Student: The target is a bacterial orotate phosphoribosyltransferase: MTPAEVEQLLEHTGAVRRGHFQLSSGLHSPVYVQCALLLEHPVHTARVADALAQLFKETSVDVVAAPALGGIVLGYELARQLGARSVFVERDAQGKLALRRFSLNHGERVLVAEDVLTTGGSTQDTIAVMRQAGGSVIGVAAILDRSGGGVKLDLPLRVLLSQKLETYDPKDCPLCRAGQPVEKPGSRPPQGKR

The starting minibinder is: MTHEELFEAYMALAISRSFVSAAMIPAYREEFEKVVERHGDDKEAAIEAFAGGVVDINVSSPDEEEQLKAILEQVLEEAAQ

Every structure and outcome here is a computed prediction, with no measurement of binding behind it.

What does V20Y+S21N do? Both are binder loop positions: Val20 grazes the target's Thr119, Gly120 and Gly121, and Ser21 hydrogen-bonds to Thr119, backbone to backbone.

Tutor: It is predicted to impair binding severely, so the starting design remains the template, the design we edit next. The model cannot place this variant reliably. Larger side chains may crowd the loop, but either edit could be responsible.

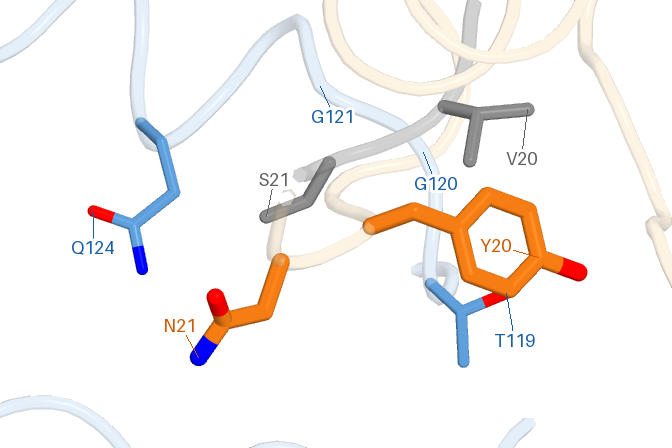
V20Y+S21N is overlaid on the template's pose, with old side chains gray, new ones orange, and target Thr119, Gly120, Gly121 and Gln124 blue. Throughout, dashed lines are the polar contacts of just the one model drawn; the discussion ignores those that don't recur across predictions.

Student: And F19I+D56R? The binder's Phe19 rests against target Arg91. Its Asp56, in helix 3, lies against target Leu23 and hydrogen-bonds to Ser24, Ser25 and Arg146.

Tutor: That scores far below the template, with no dependable pose. Aspartate can accept hydrogen bonds from the target's backbone at Ser24 and Ser25, a job that long, positive arginine probably cannot do. F19I may also contribute.

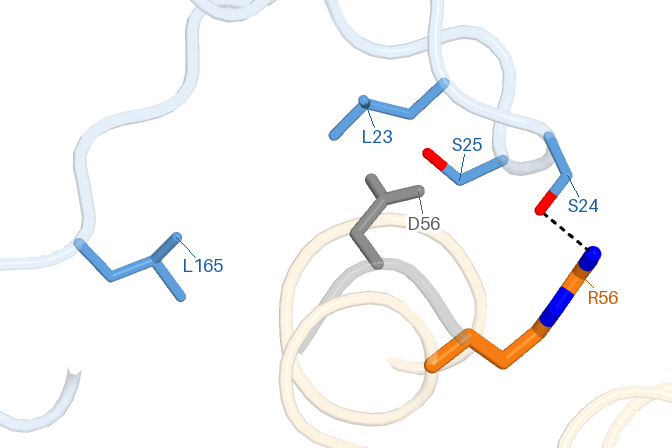
D56R is shown with target Leu23, Ser24, Ser25 and Leu165.

Student: What about F19S+N58E+E64W? Binder Phe19 leans on target Arg91, which binder Glu64 only brushes. The binder's Asn58 hydrogen-bonds to target Thr118, Thr119 and Gly120.

Tutor: The variant is much less likely to bind, by the model, and its placement is uncertain. Glutamate lacks asparagine's hydrogen-bond donor, which might disrupt that network, though the edits cannot be separated.

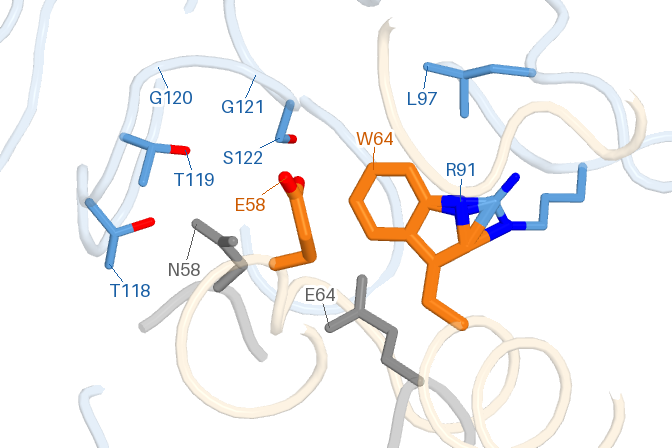
N58E+E64W is shown with target Arg91, Leu97 and Thr118 through Ser122.

Student: How does M24Y+A49S fare? Met24, in a binder loop, sits against target Thr119, and Ala49, in binder helix 3, skims target Ser25.

Tutor: It is predicted to improve binding and becomes the template. Tyr24 reaches target Val151 as well as Thr119, and Ser49 hydrogen-bonds to the backbone of Ser25, although binder Asn58 loses a hydrogen bond to Thr119. The broader ring, the added hydroxyl or both may account for the gain.

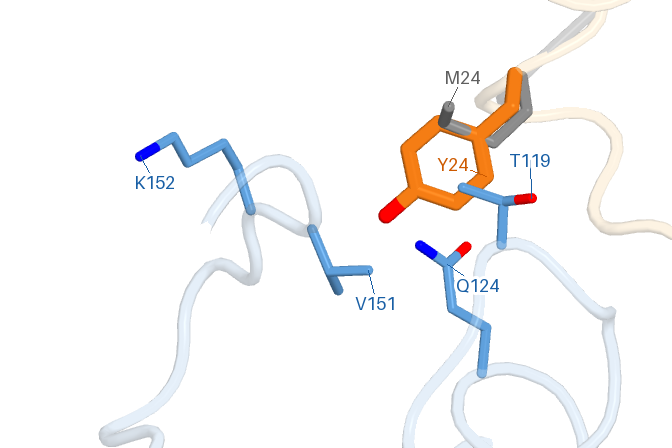
M24Y is shown with target Thr119, Gln124, Val151 and Lys152.

Student: And S16D+I25E? Ser16, in binder helix 1, lightly touches target Lys96, while Ile25, in helix 2, has no lasting target contact.

Tutor: The pair is predicted to be harmless, scoring about level, so the template stays. Asp16 forms a salt bridge with Lys96. Perhaps that bridge is worth little in water, or I25E offsets it.

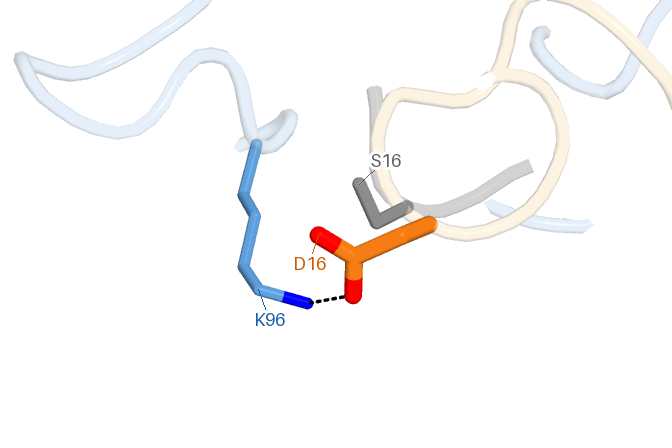
S16D is shown with target Lys96.

Student: What does I25E+I57L do? Binder Ile25 makes no steady contact, and Ile57, in helix 3, grazes the target's Thr118, Thr119, Arg146 and Leu165.

Tutor: It scores below the template and is dropped. Glu25 finds no partner, Leu57 settles against Thr119, and binder Asn58 stops packing against target Gly120. Leucine's different branching may disturb its neighbour here, but I25E could share the blame.

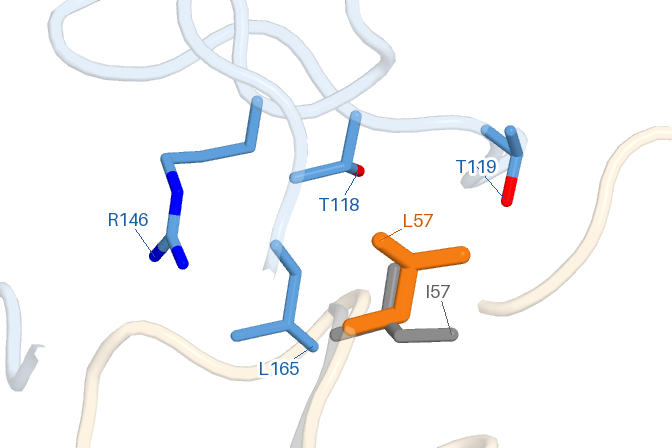
I57L is shown with target Thr118, Thr119, Arg146 and Leu165.

Student: What about S18Y+E65N? The binder's loop residue Ser18 nestles against target Leu97, hydrogen-bonds to Asp125, and pairs its backbone with those of Gly121 and Ser122. Binder Glu65 just reaches target Ser24.

Tutor: This is predicted to be very harmful, and no reliable pose emerges. Serine's small size probably lets the backbones approach closely, leaving little room for a ring. The effect of E65N is not isolated.

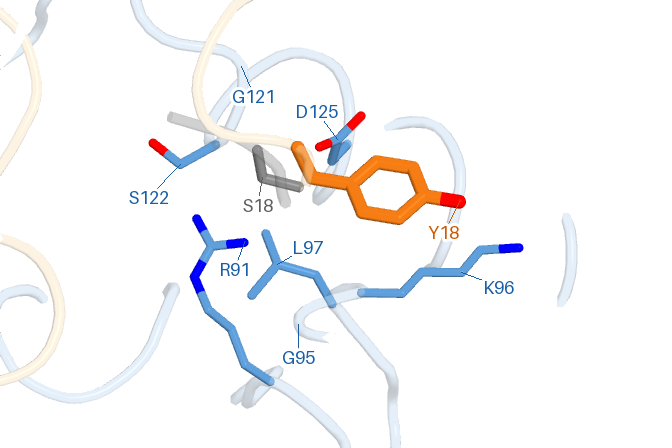
S18Y is shown with target residues including Leu97, Gly121, Ser122 and Asp125.

Student: And D56G+S60Q? Binder Asp56 hydrogen-bonds to target Ser24 and Ser25, while Ser60, in a binder loop, brushes target Gln34 and Gly70.

Tutor: By the model, this variant is far less likely to bind, and its position is unresolved. Glycine removes the carboxylate and may loosen helix 3. The longer Gln60 could add to the trouble.

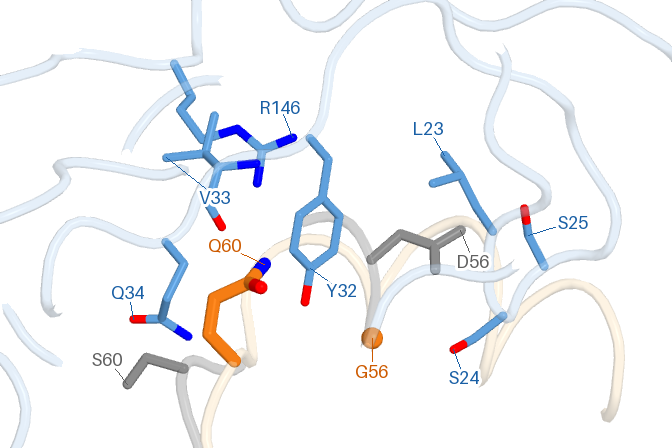
D56G+S60Q is overlaid on the template's pose, with target residues including Ser24, Ser25, Gln34 and Arg146.

Student: How about F19Y+Y24E+Q74R? Binder Phe19 meets target Arg91, binder Tyr24 covers target Thr119 and Val151, and Gln74, in binder helix 4, has no regular partner.

Tutor: It scores far below the template, without a trustworthy pose. A charged glutamate is probably a poor substitute for a ring against nonpolar Val151, but the other edits may matter too.

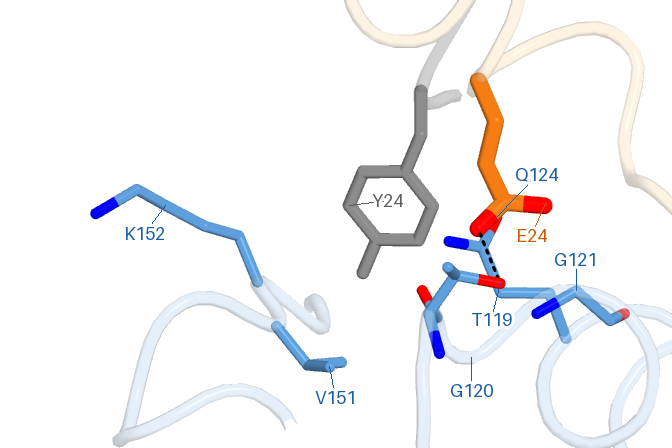
Y24E is shown with target residues including Thr119, Val151 and Lys152.

Student: What does V20M+D56L do? Binder Val20 skims the target's Thr119 to Gly121, and binder Asp56 holds target Ser24 and Ser25.

Tutor: It is predicted to impair binding greatly, and the model finds no convincing placement. Leucine resembles aspartate in shape, but its side chain cannot hydrogen-bond. That suggests filling the space is insufficient, unless Met20 is the main problem.

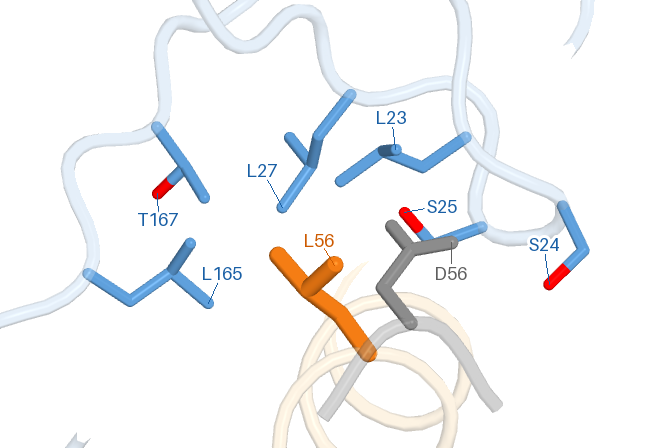
D56L is shown with target residues including Leu23, Ser24 and Ser25.

Student: And R17Q+E64Q? Arg17, in binder helix 1, lies against target Gly95 and hydrogen-bonds through its backbone to target Arg91. In this template, binder Glu64 forms a salt bridge with Arg91.

Tutor: It scores about the same, and the template is kept. Gln17 preserves both contacts, while Gln64 only grazes target Ala68 and Arg91. Binder Phe19, Tyr24 and Ile57 gain hydrogen bonds as Ser21 and Asn58 lose some. The salt bridge seems dispensable here, or the rearrangement compensates.

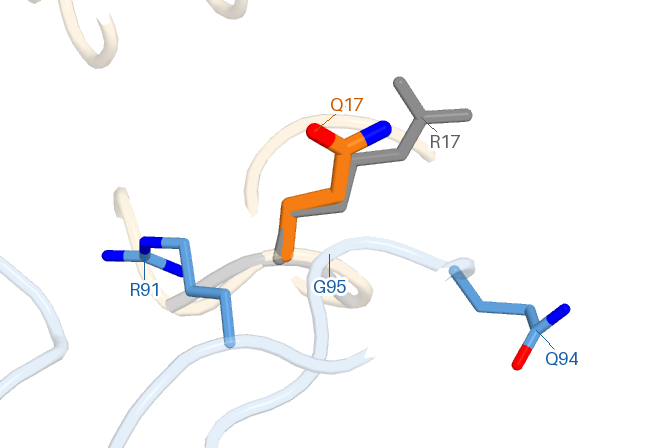
R17Q is shown with target Arg91, Gln94 and Gly95.

Student: What about F19Y+S49A+Q67I? Binder Phe19 rests on target Arg91, which binder Gln67 brushes, and binder Ser49 bonds to the backbone of target Ser25.

Tutor: Together they are predicted to be very harmful. Tyr19 adds a hydrogen bond to Arg91, but Ala49 loses the bond to Ser25 and Ile67 has no stable contact. The binder's Glu64 salt bridge and Ser21 backbone bond also disappear. The new hydroxyl may compete for Arg91, gaining less than is lost elsewhere.

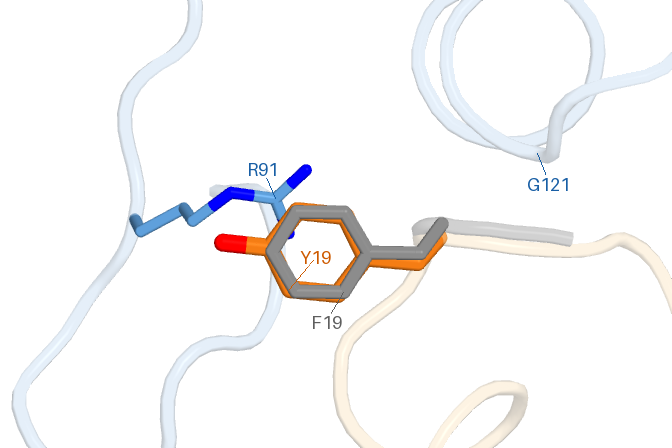
F19Y is shown with target Arg91 and Gly121.

Student: How does S21T+E64Y fare? Binder Ser21 now hydrogen-bonds to target Gln124 as well as Thr119, and binder Glu64 pairs with target Arg91.

Tutor: It falls far below the template, with no clear pose. Since Gln64 was tolerated alongside R17Q, lost charge alone is an unlikely cause. Tyrosine's bulk or threonine's extra methyl group is more plausible.

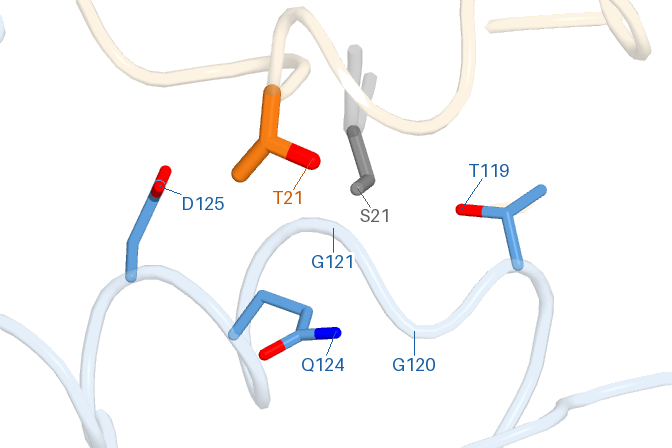
S21T is shown with target Thr119 through Gly121, Gln124 and Asp125.

Student: And S16Q+D56P? Binder Ser16 grazes target Lys96. Binder Asp56 bonds to target Ser24 and Ser25 and, through its backbone, to Arg146.

Tutor: The model rates it much less likely to bind and cannot settle on a placement. Proline lacks the carboxylate and tends to distort helices, making it the likelier culprit.

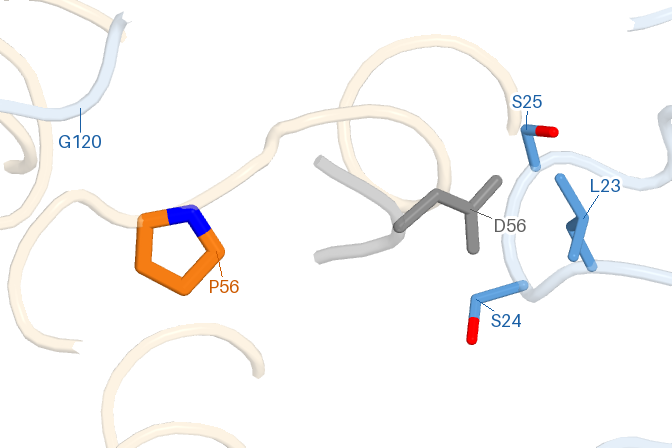
D56P is overlaid on the template's pose, with target Leu23, Ser24, Ser25 and Gly120.

Student: What does S18L+G52Q do? Binder Ser18 bonds to target Gly121, Ser122 and Asp125, and Gly52, in binder helix 3, lightly touches target Ser24 and Ser25.

Tutor: It is predicted to impair binding sharply, leaving no reliable contacts to inspect. Both edits enlarge small residues near the target, so either might cause crowding. Leucine also has no hydroxyl to offer Asp125.

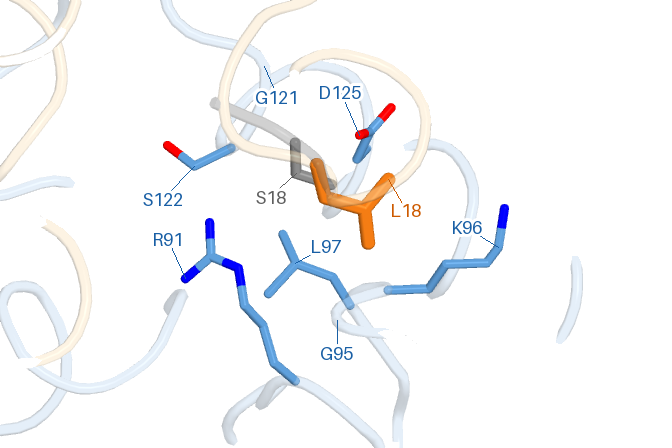
S18L is overlaid on the template's pose, with target residues including Leu97, Gly121, Ser122 and Asp125.

Student: What about S16D+E33R+V35A? Binder Ser16 brushes target Lys96, while Glu33 and Val35, in binder helix 2, have no persistent target contact.

Tutor: This scores above the template and replaces it. Asp16 forms a salt bridge with Lys96, and binder Arg38 now rests against target Leu27. Arg33 and Ala35 still lack partners. The same bridge brought no net gain alongside I25E, so the helix 2 edits may help indirectly, though the contacts don't show how.

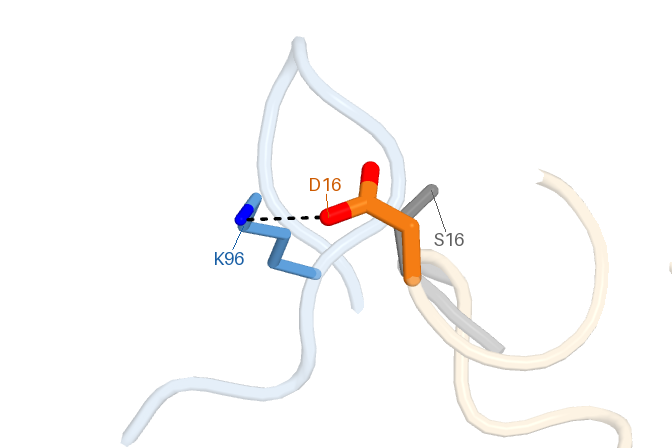
S16D is shown beside target Lys96.

Student: And A27E+I57L? Ala27, in binder helix 2, has no steady contact, and binder Ile57 skims target Thr118, Thr119, Arg146 and Leu165.

Tutor: The pair is predicted to be helpful and is carried into the template. Glu27 forms a salt bridge with target Lys152, and Leu57 makes a hydrophobic contact with Leu165. With I25E, Leu57 lay against Thr119 and the variant scored lower, so either its value depends on context or Glu27 supplies the gain.

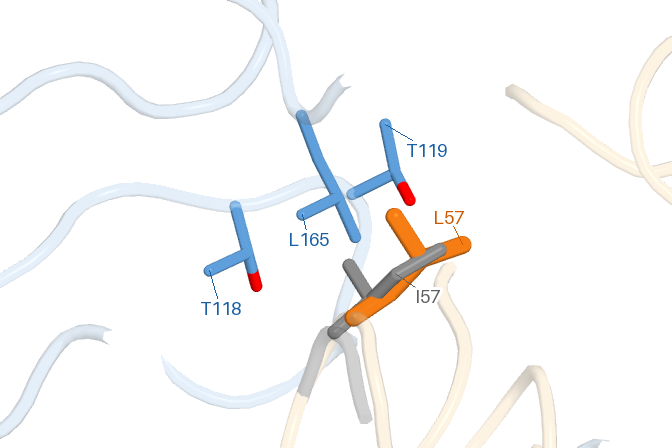
I57L is shown with target Thr118, Thr119 and Leu165.

Student: How about R17Y+R38M+E64Q? Binder Arg17 contacts target Arg91 and Gly95, and now bonds to the backbone of Gln94. Binder Arg38 meets target Leu27, and binder Glu64 pairs with Arg91.

Tutor: It scores far below the template. Tyr17 keeps Arg91 and Gly95 but loses Gln94, Gln64 gives up the salt bridge, and binder Tyr28 loses its bond to target Thr119's backbone. These losses apparently outweigh Met38 reaching target Asp169 and binder Asp56 adding a bond to target Ser24. The earlier tolerance of R17Q+E64Q points toward Tyr17, Met38 or the combination.

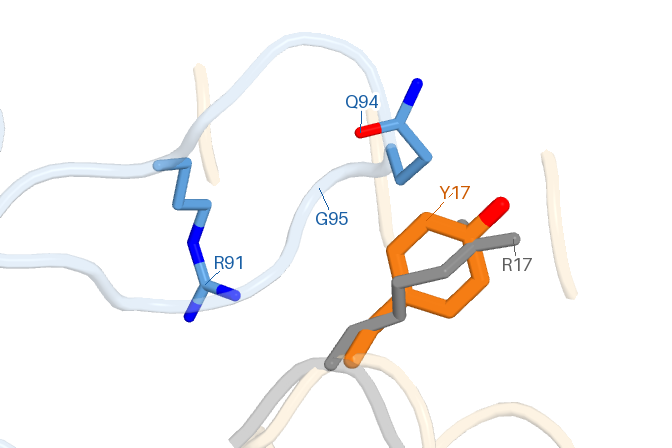
R17Y is shown with target Arg91, Gln94 and Gly95.

Student: Which design is best overall?

Tutor: The one carrying S16D+M24Y+A27E+E33R+V35A+A49S+I57L, which scores far above the start and has a confidently predicted interface: MTHEELFEAYMALAIDRSFVSAAYIPEYREEFRKAVERHGDDKEAAIESFAGGVVDLNVSSPDEEEQLKAILEQVLEEAAQ

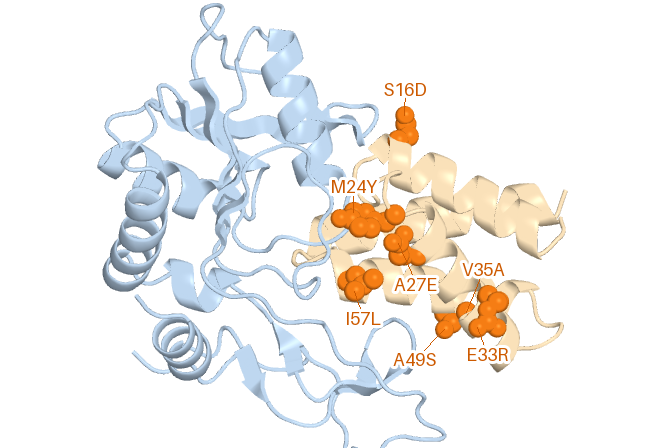
The final complex has the target in pale blue and the binder in pale orange, with side chains that differ from the start as orange spheres.

Student: What does this target want from a binder?

Tutor: The predictions favor compact polar residues that hydrogen-bond closely with the target. Binder Ser18 meets target Gly121, Ser122 and Asp125; binder Ser21 and Asn58 meet the target's Thr118 to Gly120 loop; and binder Asp56 meets target Ser24 and Ser25, with binder Ser49 also bonding to Ser25.

Around these, they favor aromatic or nonpolar packing: binder Phe19 on target Arg91, binder Tyr24 and Tyr28 on target Thr119, and binder Leu57 on target Leu165. The binder's acidic Asp16, Glu27 and Glu64 complement target Lys96, Lys152 and Arg91, respectively, although a salt bridge does not guarantee a gain.

The predictions argue against replacing the binder's Asp56, Asn58 or Phe19, enlarging Ser18, Val20 or Ser21, or putting glutamate at position 24 or aromatic rings at 17 or 64. Because every variant combines edits, each of these preferences remains an inference.